An aspartate on a surface loop of the target, a HIT domain-containing protein, sits among several side chains of the starting nanobody. Nearby, the nanobody's CDR3 lies against further loops and helical residues. All structures and effects on binding described here are computed predictions, which may be mistaken.

Target sequence: MFVLDSRLQQDSLVLGEFPLCQLLLSKDANYPWFILVPKRAGISELFELDAAEQQQLWQETTLLAEALKASYGADKMNVATLGNVVSQLHMHVIVRQRDDAAWPAPVWGKCAPVGYTDDQLQAVRQRLRGLQLAGYQEA

Starting nanobody: QVQLVESGGGLVQAGDSLRLSCAASGRIDSNFSLGWFRQAPGKERERVASIRLSDGSTDYADSVKGRFTISRDNAKRTLYLQMNTLKPEDTAVYYCAAREPGVGTYWGQGTQVTVSS

Backbone model:
Amino acid sequence: MFVLDSRLQQDSLVLGEFPLCQLLLSKDANYPWFILVPKRAGISELFELDAAEQQQLWQETTLLAEALKASYGADKMNVATLGNVVSQLHMHVIVRQRDDAAWPAPVWGKCAPVGYTDDQLQAVRQRLRGLQLAGYQEA
Amino acid sequence: QVQLVESGGGLVQAGDSLRLSCAASGRIDSNFSLGWFRQAPGKERERVASIRLSDGSTDYADSVKGRFTISRDNAKRTLYLQMNTLKPEDTAVYYCAAREPGVGTYWGQGTQVTVSS
Repeated sequence: MFVLDSRLQQDSLVLGEFPLCQLLLSKDANYPWFILVPKRAGISELFELDAAEQQQLWQETTLLAEALKASYGADKMNVATLGNVVSQLHMHVIVRQRDDAAWPAPVWGKCAPVGYTDDQLQAVRQRLRGLQLAGYQEA
Repeated sequence: QVQLVESGGGLVQAGDSLRLSCAASGRIDSNFSLGWFRQAPGKERERVASIRLSDGSTDYADSVKGRFTISRDNAKRTLYLQMNTLKPEDTAVYYCAAREPGVGTYWGQGTQVTVSS
């Protein structure tokens, strides 16, 4: 039974889902910071997914990353999976700008998090709807 | 809900200096960045300079480094672009911008800068 890790639930908002992954938004509003979590129980490492699942994860990751880069006019996308604190496999997809709060460093540990307001969250949801991402269904 | 109003554009000769101003109103938090963009006819809008509000660090396009300086006056809520040693290729409409992470960018209406040779 797939259950989203409690720390991911605390630190992010569920935006919707793709065929394989749930899509989350980190609560840290300093960056447009999205997280894909494969809906598979007991998976902590990429290589624990079977070959078809690994391919699907990359398809959803690259689809999202490309659309976000264009939509936000990003200078770079950062894609990473870490897992030192939350062992459940999750893929970070982060929109980076040369003048963002952490540039050129990775976003971790650089700036105090700031929260989204309700209006800001609505703007993020509306942006995603406008992208019409293949296979994506809003929560 | 951020409003930006540029001023200070005009017609100048190559080698001259010009200072642009941008009056900002509305909610601007410390995680925003402020900046100047420009768009020449038939070209894409490009970033010229920006300042990160969290720590005051600046970034410049290579084409303007050493000639342009971005600065701000927090008390007056005003962003400046000092443009020195202007060249004909600096001719463009210049826009003030405020970027709210996660949400997007607010734009001013633009001010024309024309540099004659």

Residues are numbered sequentially along each chain, not by an antibody scheme. The aspartate is target Asp99. It forms a salt bridge with binder Arg99 in CDR3, accepts a hydrogen bond from binder Ser33 in CDR1, and touches binder Ser50 in CDR2. Each trial is compared with the reference, the best design so far, which at first is the starting nanobody.

Trial 1 puts tryptophan in place of binder Gly102 and tyrosine in place of Val103, and scores far below the reference. In the reference, the glycine backbone hydrogen-bonds to target Tyr72, while the valine rests on target Gln120 and bonds through its backbone to target Arg127. The variant has no reliable pose. Two aromatic rings may be too bulky for this close-fitting stretch of CDR3, though neither mutation can be blamed individually.

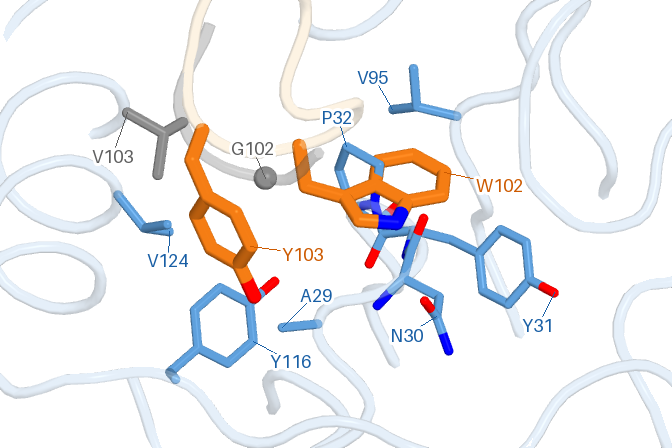
Tryptophan and tyrosine in place of binder Gly102 and Val103, laid onto the reference pose near target Tyr31, Pro32 and Tyr116, with old side chains gray, new ones orange and target residues blue. Throughout, dashed lines are the polar contacts of just the one model drawn; a bond that most other predictions lack is treated as absent in the text.

Trial 2, with alanine in place of binder Gly102, comes out ahead in the prediction. The backbone hydrogen bond to target Tyr72 remains, and the new methyl group packs against target Pro32 and Tyr116. This suggests a small nonpolar hollow that glycine leaves empty. The alanine variant becomes the reference.

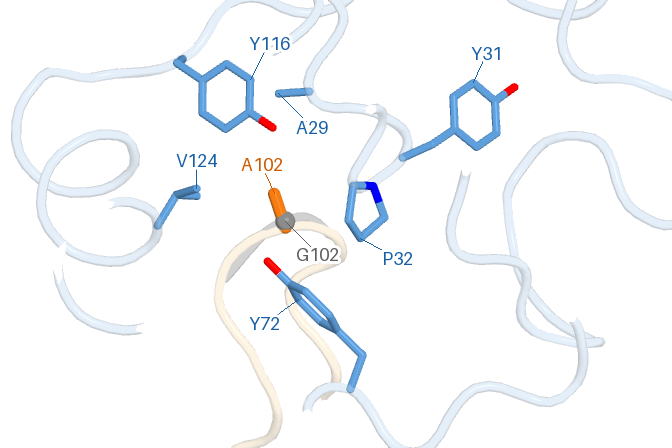
Alanine in place of binder Gly102, with target Pro32, Tyr72 and Tyr116.

Trial 3 combines leucine in place of binder Arg52 with valine in place of Ala102, and scores above the reference. Valine keeps the alanine's contacts and also reaches target Ala29, Tyr31 and Gln120. Leucine only grazes the target's Asp99 loop, giving up the arginine's hydrogen bonds to the backbone of target Asp100 and Trp103. Elsewhere, binder Arg47 in the framework gains a salt bridge with target Asp75, and binder Arg99 a hydrogen bond to the backbone of target Asp99. The fuller hollow is a plausible source of the gain, but this trial alone cannot separate the mutations. Both are carried forward.

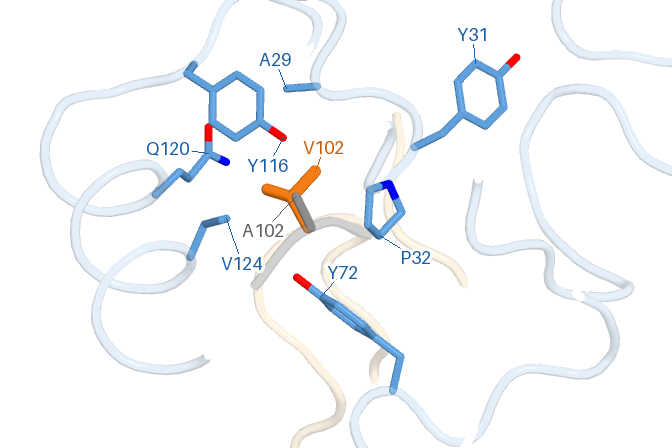
Valine in place of binder Ala102, with target Ala29, Tyr31, Pro32, Tyr116 and Gln120.

In trial 4, asparagine in place of binder Ser33 comes out behind in the prediction. The asparagine still touches target Asp99 but lacks the serine's hydrogen bond to it, and binder Val102 loses contact with target Tyr31. In this model the short hydroxyl seems better placed for the carboxylate than the longer amide. Serine stays.

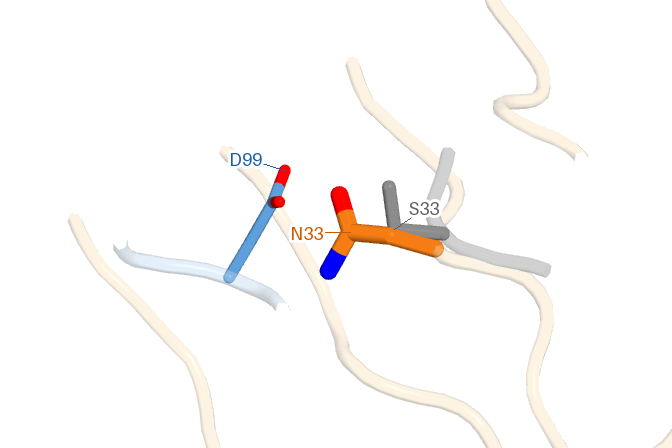
Asparagine in place of binder Ser33, beside target Asp99.

Arginine in place of binder Glu100, trial 5, scores far below the reference. The glutamate accepts a hydrogen bond from target Gln120, and with arginine the complex has no dependable pose. The mutation reverses the charge and trades an acceptor for a longer donor, either of which could unsettle CDR3.

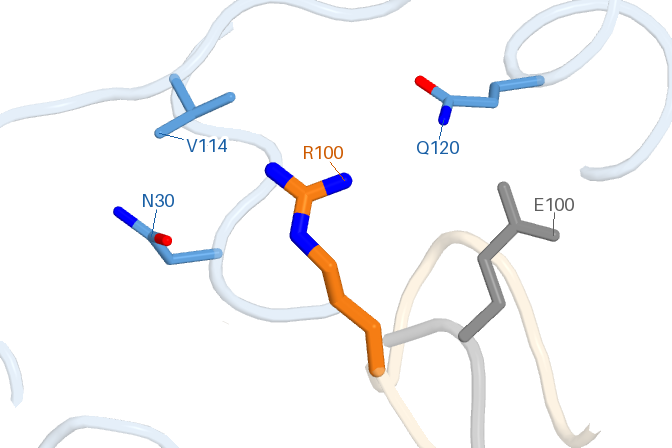
Arginine in place of binder Glu100, with target Asn30, Val114 and Gln120.

Trial 6 has leucine in place of binder Glu100 and serine in place of Val103, and comes out far behind in the prediction. Leucine cannot make the hydrogen bond to target Gln120, and serine offers less nonpolar surface where valine lies against target Gln120 and Ala123. No convincing pose emerges. Loss of the acceptor would fit both this trial and trial 5, but the serine may contribute too.

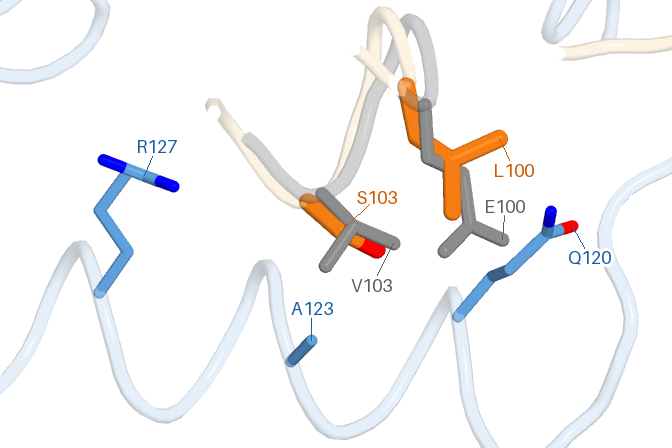
Leucine and serine in place of binder Glu100 and Val103, with target Gln120, Ala123 and Arg127.

With histidine in place of binder Arg99, trial 7 scores far below the reference. The arginine lies along target Gln97 and engages target Asp99 through both a salt bridge and a hydrogen bond to its backbone. Histidine is shorter and mostly uncharged at neutral pH, so it probably cannot stand in, and the model finds no trustworthy placement for the nanobody.

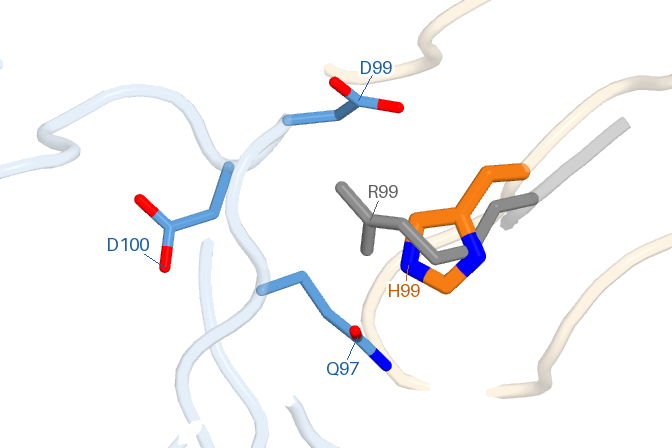
Histidine in place of binder Arg99, with target Gln97, Asp99 and Asp100.

Trial 8 pairs histidine in place of binder Asp29 with leucine in place of Val102, and the pair comes out far behind in the prediction, without a reliable pose. Binder Asp29 has no steady contact with the target, whereas the valine is surrounded by target side chains. Leucine overfilling the hollow is therefore the likelier explanation, although an effect of histidine on CDR1 is not excluded.

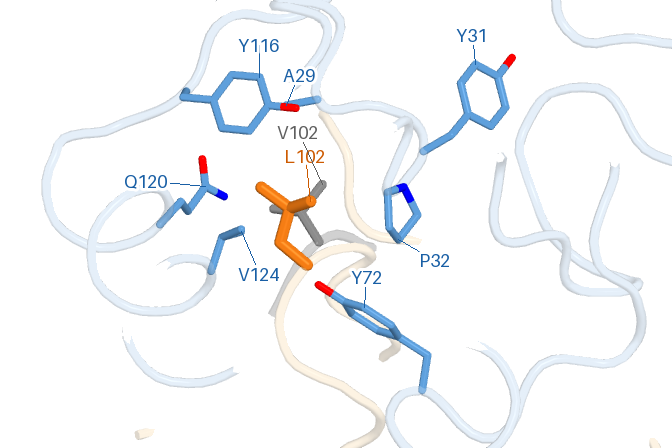
Leucine in place of binder Val102, with target Tyr31, Pro32, Tyr72 and Tyr116.

Trial 9, arginine in place of binder Leu52, scores above the reference. Where leucine makes only glancing contact, the restored arginine packs against target Asp99 and Ala101 and hydrogen-bonds to the backbone of target Asp100 and Trp103. A long side chain ending in hydrogen-bond donors suits a loop with exposed carbonyls, apparently enough to outweigh losing the salt bridge between binder Arg47 and target Asp75. This variant becomes the reference. It differs from the trial 2 design only at binder position 102, so the gain in trial 3 can now be credited to valine.

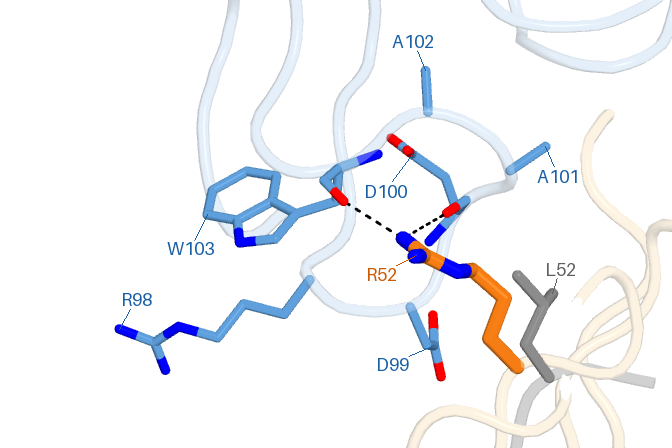
Arginine in place of binder Leu52, with target Asp99, Asp100, Ala101 and Trp103.

Trial 10 introduces glutamate in place of binder Arg99 and leucine in place of Gly104, and scores far below the reference. Glutamate would set a negative charge against target Asp99, where arginine forms its salt bridge. Leucine adds bulk where glycine just brushes target Arg127. The pose is too uncertain to interpret. Charge repulsion is a reasonable inference, but the leucine's share is unknown.

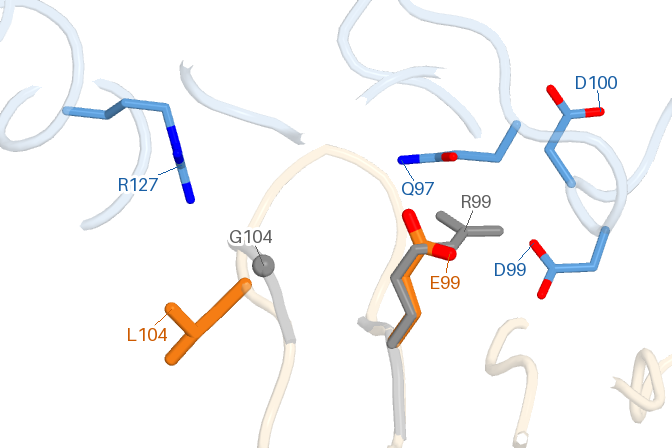
Glutamate and leucine in place of binder Arg99 and Gly104, laid onto the reference pose near target Gln97, Asp99 and Arg127.

Tryptophan in place of binder Arg99 comes out far behind in the prediction in trial 11. Its ring could in principle cover target Gln97 as the arginine does, but it has no charge to pair with target Asp99, and no dependable pose results. A large side chain does not appear to be enough here.

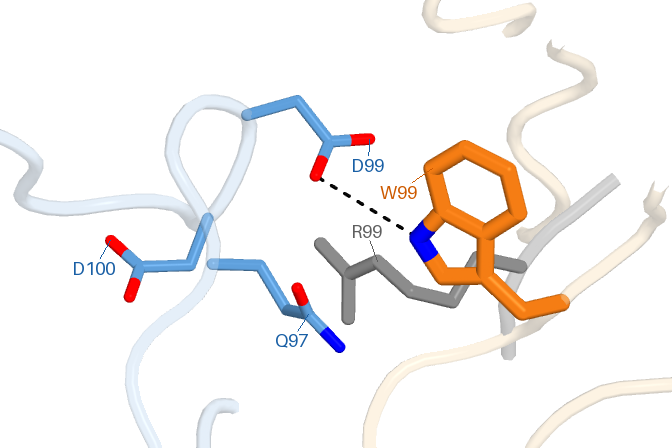
Tryptophan in place of binder Arg99, with target Gln97, Asp99 and Asp100.

In trial 12, isoleucine in place of binder Pro101 scores far below the reference. Isoleucine touches target Asn30 just as proline does, but neighboring binder Glu100 loses its hydrogen bond to target Gln120. Proline restricts the backbone, so its main role may be to hold CDR3 in a shape that positions the residues on either side.

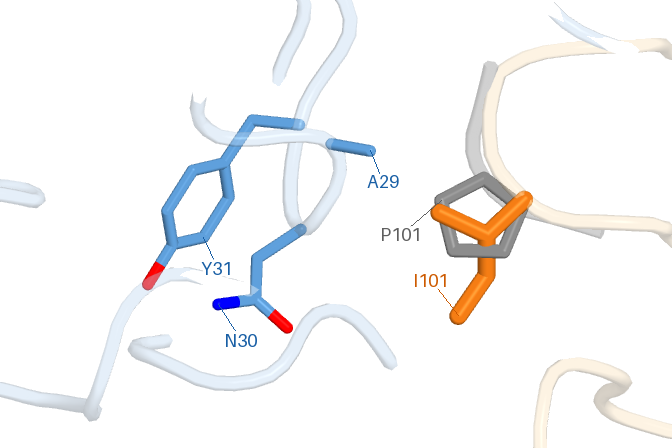
Isoleucine in place of binder Pro101, with target Ala29, Asn30 and Tyr31.

Trial 13 places arginine at binder position 33, in place of serine, and comes out far behind in the prediction. The arginine touches target Asp99 and hydrogen-bonds to its backbone, but loses the serine's bond to the side chain and forms no salt bridge. With binder Arg52 and Arg99 already at this loop, another positive charge may be unwelcome, though the contacts do not account for so large a drop.

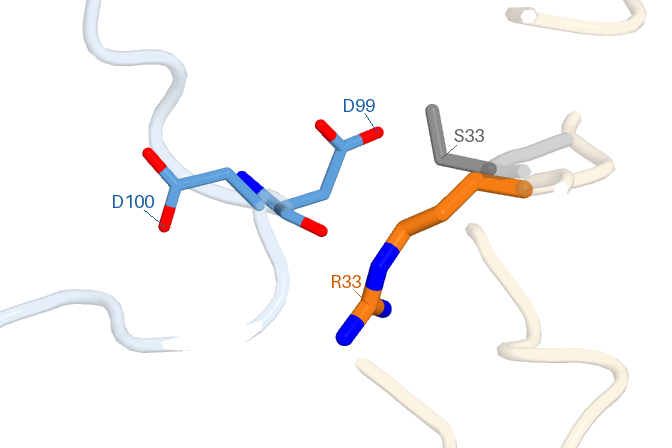
Arginine in place of binder Ser33, with target Asp99 and Asp100.

Trial 14, with asparagine in place of binder Ser33 and serine in place of Pro101, scores far below the reference. This time the asparagine hydrogen-bonds to both the side chain and the backbone of target Asp99. The new serine exchanges the proline's contact with target Asn30 for a hydrogen bond to the backbone of target Ala29. These added bonds do not explain the outcome. A more flexible CDR3 would be consistent with trial 12, but asparagine also scores lower alone in trial 4, so both may contribute.

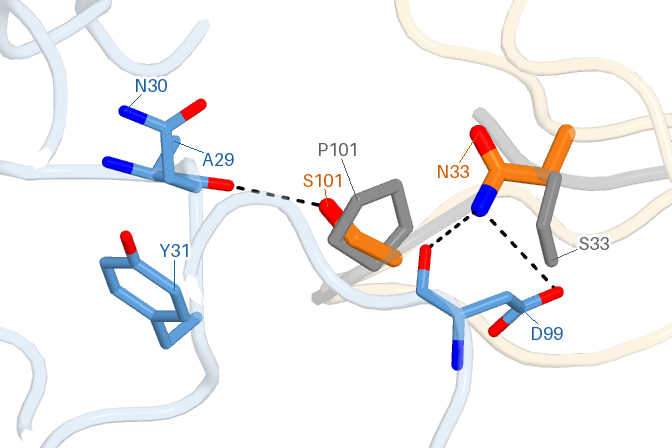
Asparagine and serine in place of binder Ser33 and Pro101, with target Ala29, Asn30 and Asp99.

Tyrosine in place of binder Ser33, trial 15, scores about level with the reference. Instead of bonding to the carboxylate of target Asp99, tyrosine hydrogen-bonds to the backbone of target Asp99 and Ala101 and packs against target Asp99 and Asp100. Binder Ser50 takes up a hydrogen bond to the aspartate, and binder Arg47 and Asp59 come into contact with it, while binder Pro101 loses touch with target Asn30. Gains and losses seem to balance, and size alone cannot explain the other results at this position. The reference keeps serine.

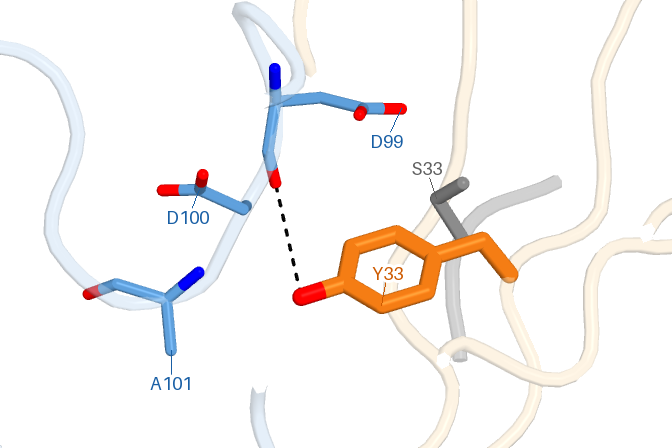
Tyrosine in place of binder Ser33, with target Asp99, Asp100 and Ala101.

Trial 16 has isoleucine in place of binder Arg99 and comes out far behind in the prediction, with no credible pose. A short, branched hydrocarbon cannot form the salt bridge to target Asp99 and is unlikely to reach as far along target Gln97. Like histidine, glutamate and tryptophan, it lacks a stable positive charge, which is the simplest common explanation.

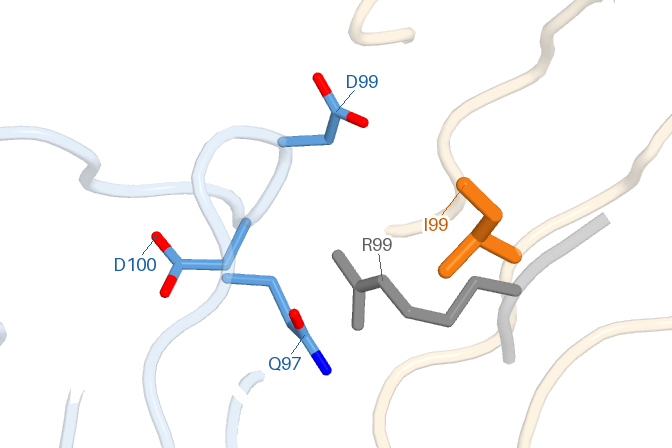
Isoleucine in place of binder Arg99, with target Gln97, Asp99 and Asp100.

The best design overall is that of trial 9, which differs from the start only in having valine in place of binder Gly102. It scores far above the starting nanobody, and its modelled interface is moderately confident.

Final nanobody: QVQLVESGGGLVQAGDSLRLSCAASGRIDSNFSLGWFRQAPGKERERVASIRLSDGSTDYADSVKGRFTISRDNAKRTLYLQMNTLKPEDTAVYYCAAREPVVGTYWGQGTQVTVSS

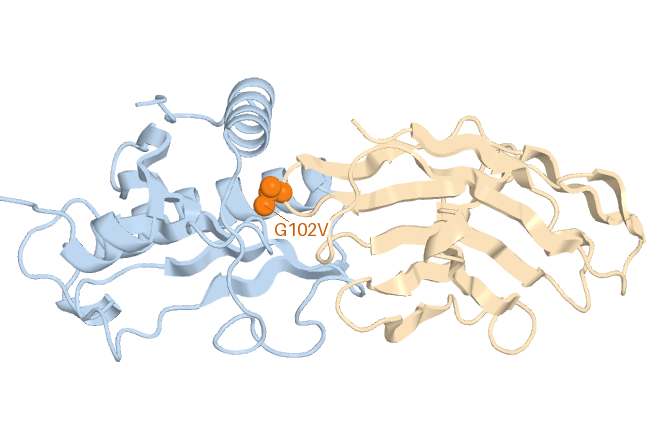
The whole final complex, with the target pale blue, the binder pale orange and Val102, the side chain that differs from the start, as orange spheres.

Against this target, the predictions favor a compact nonpolar side chain at binder position 102, filling the hollow by target Tyr31, Pro32 and Tyr116 while its backbone bonds to target Tyr72. Valine does better than alanine, and alanine better than glycine. Leucine and tryptophan look too large, though each is tested only alongside another mutation.

At the target's acidic loop, the predictions favor arginine at binder position 99 for the salt bridge to target Asp99, and arginine at binder position 52 for hydrogen bonds to the loop's backbone. Binder position 33 accepts serine or tyrosine, both hydroxyl-bearing, more readily than asparagine or arginine. Within CDR3, the predictions support keeping Glu100 as an acceptor for target Gln120, Pro101 probably for loop shape and, on weaker evidence, Val103 against the target helix. They weigh against removing the positive charge at binder position 99, reversing the charge at position 100, replacing the proline, or crowding the hollow.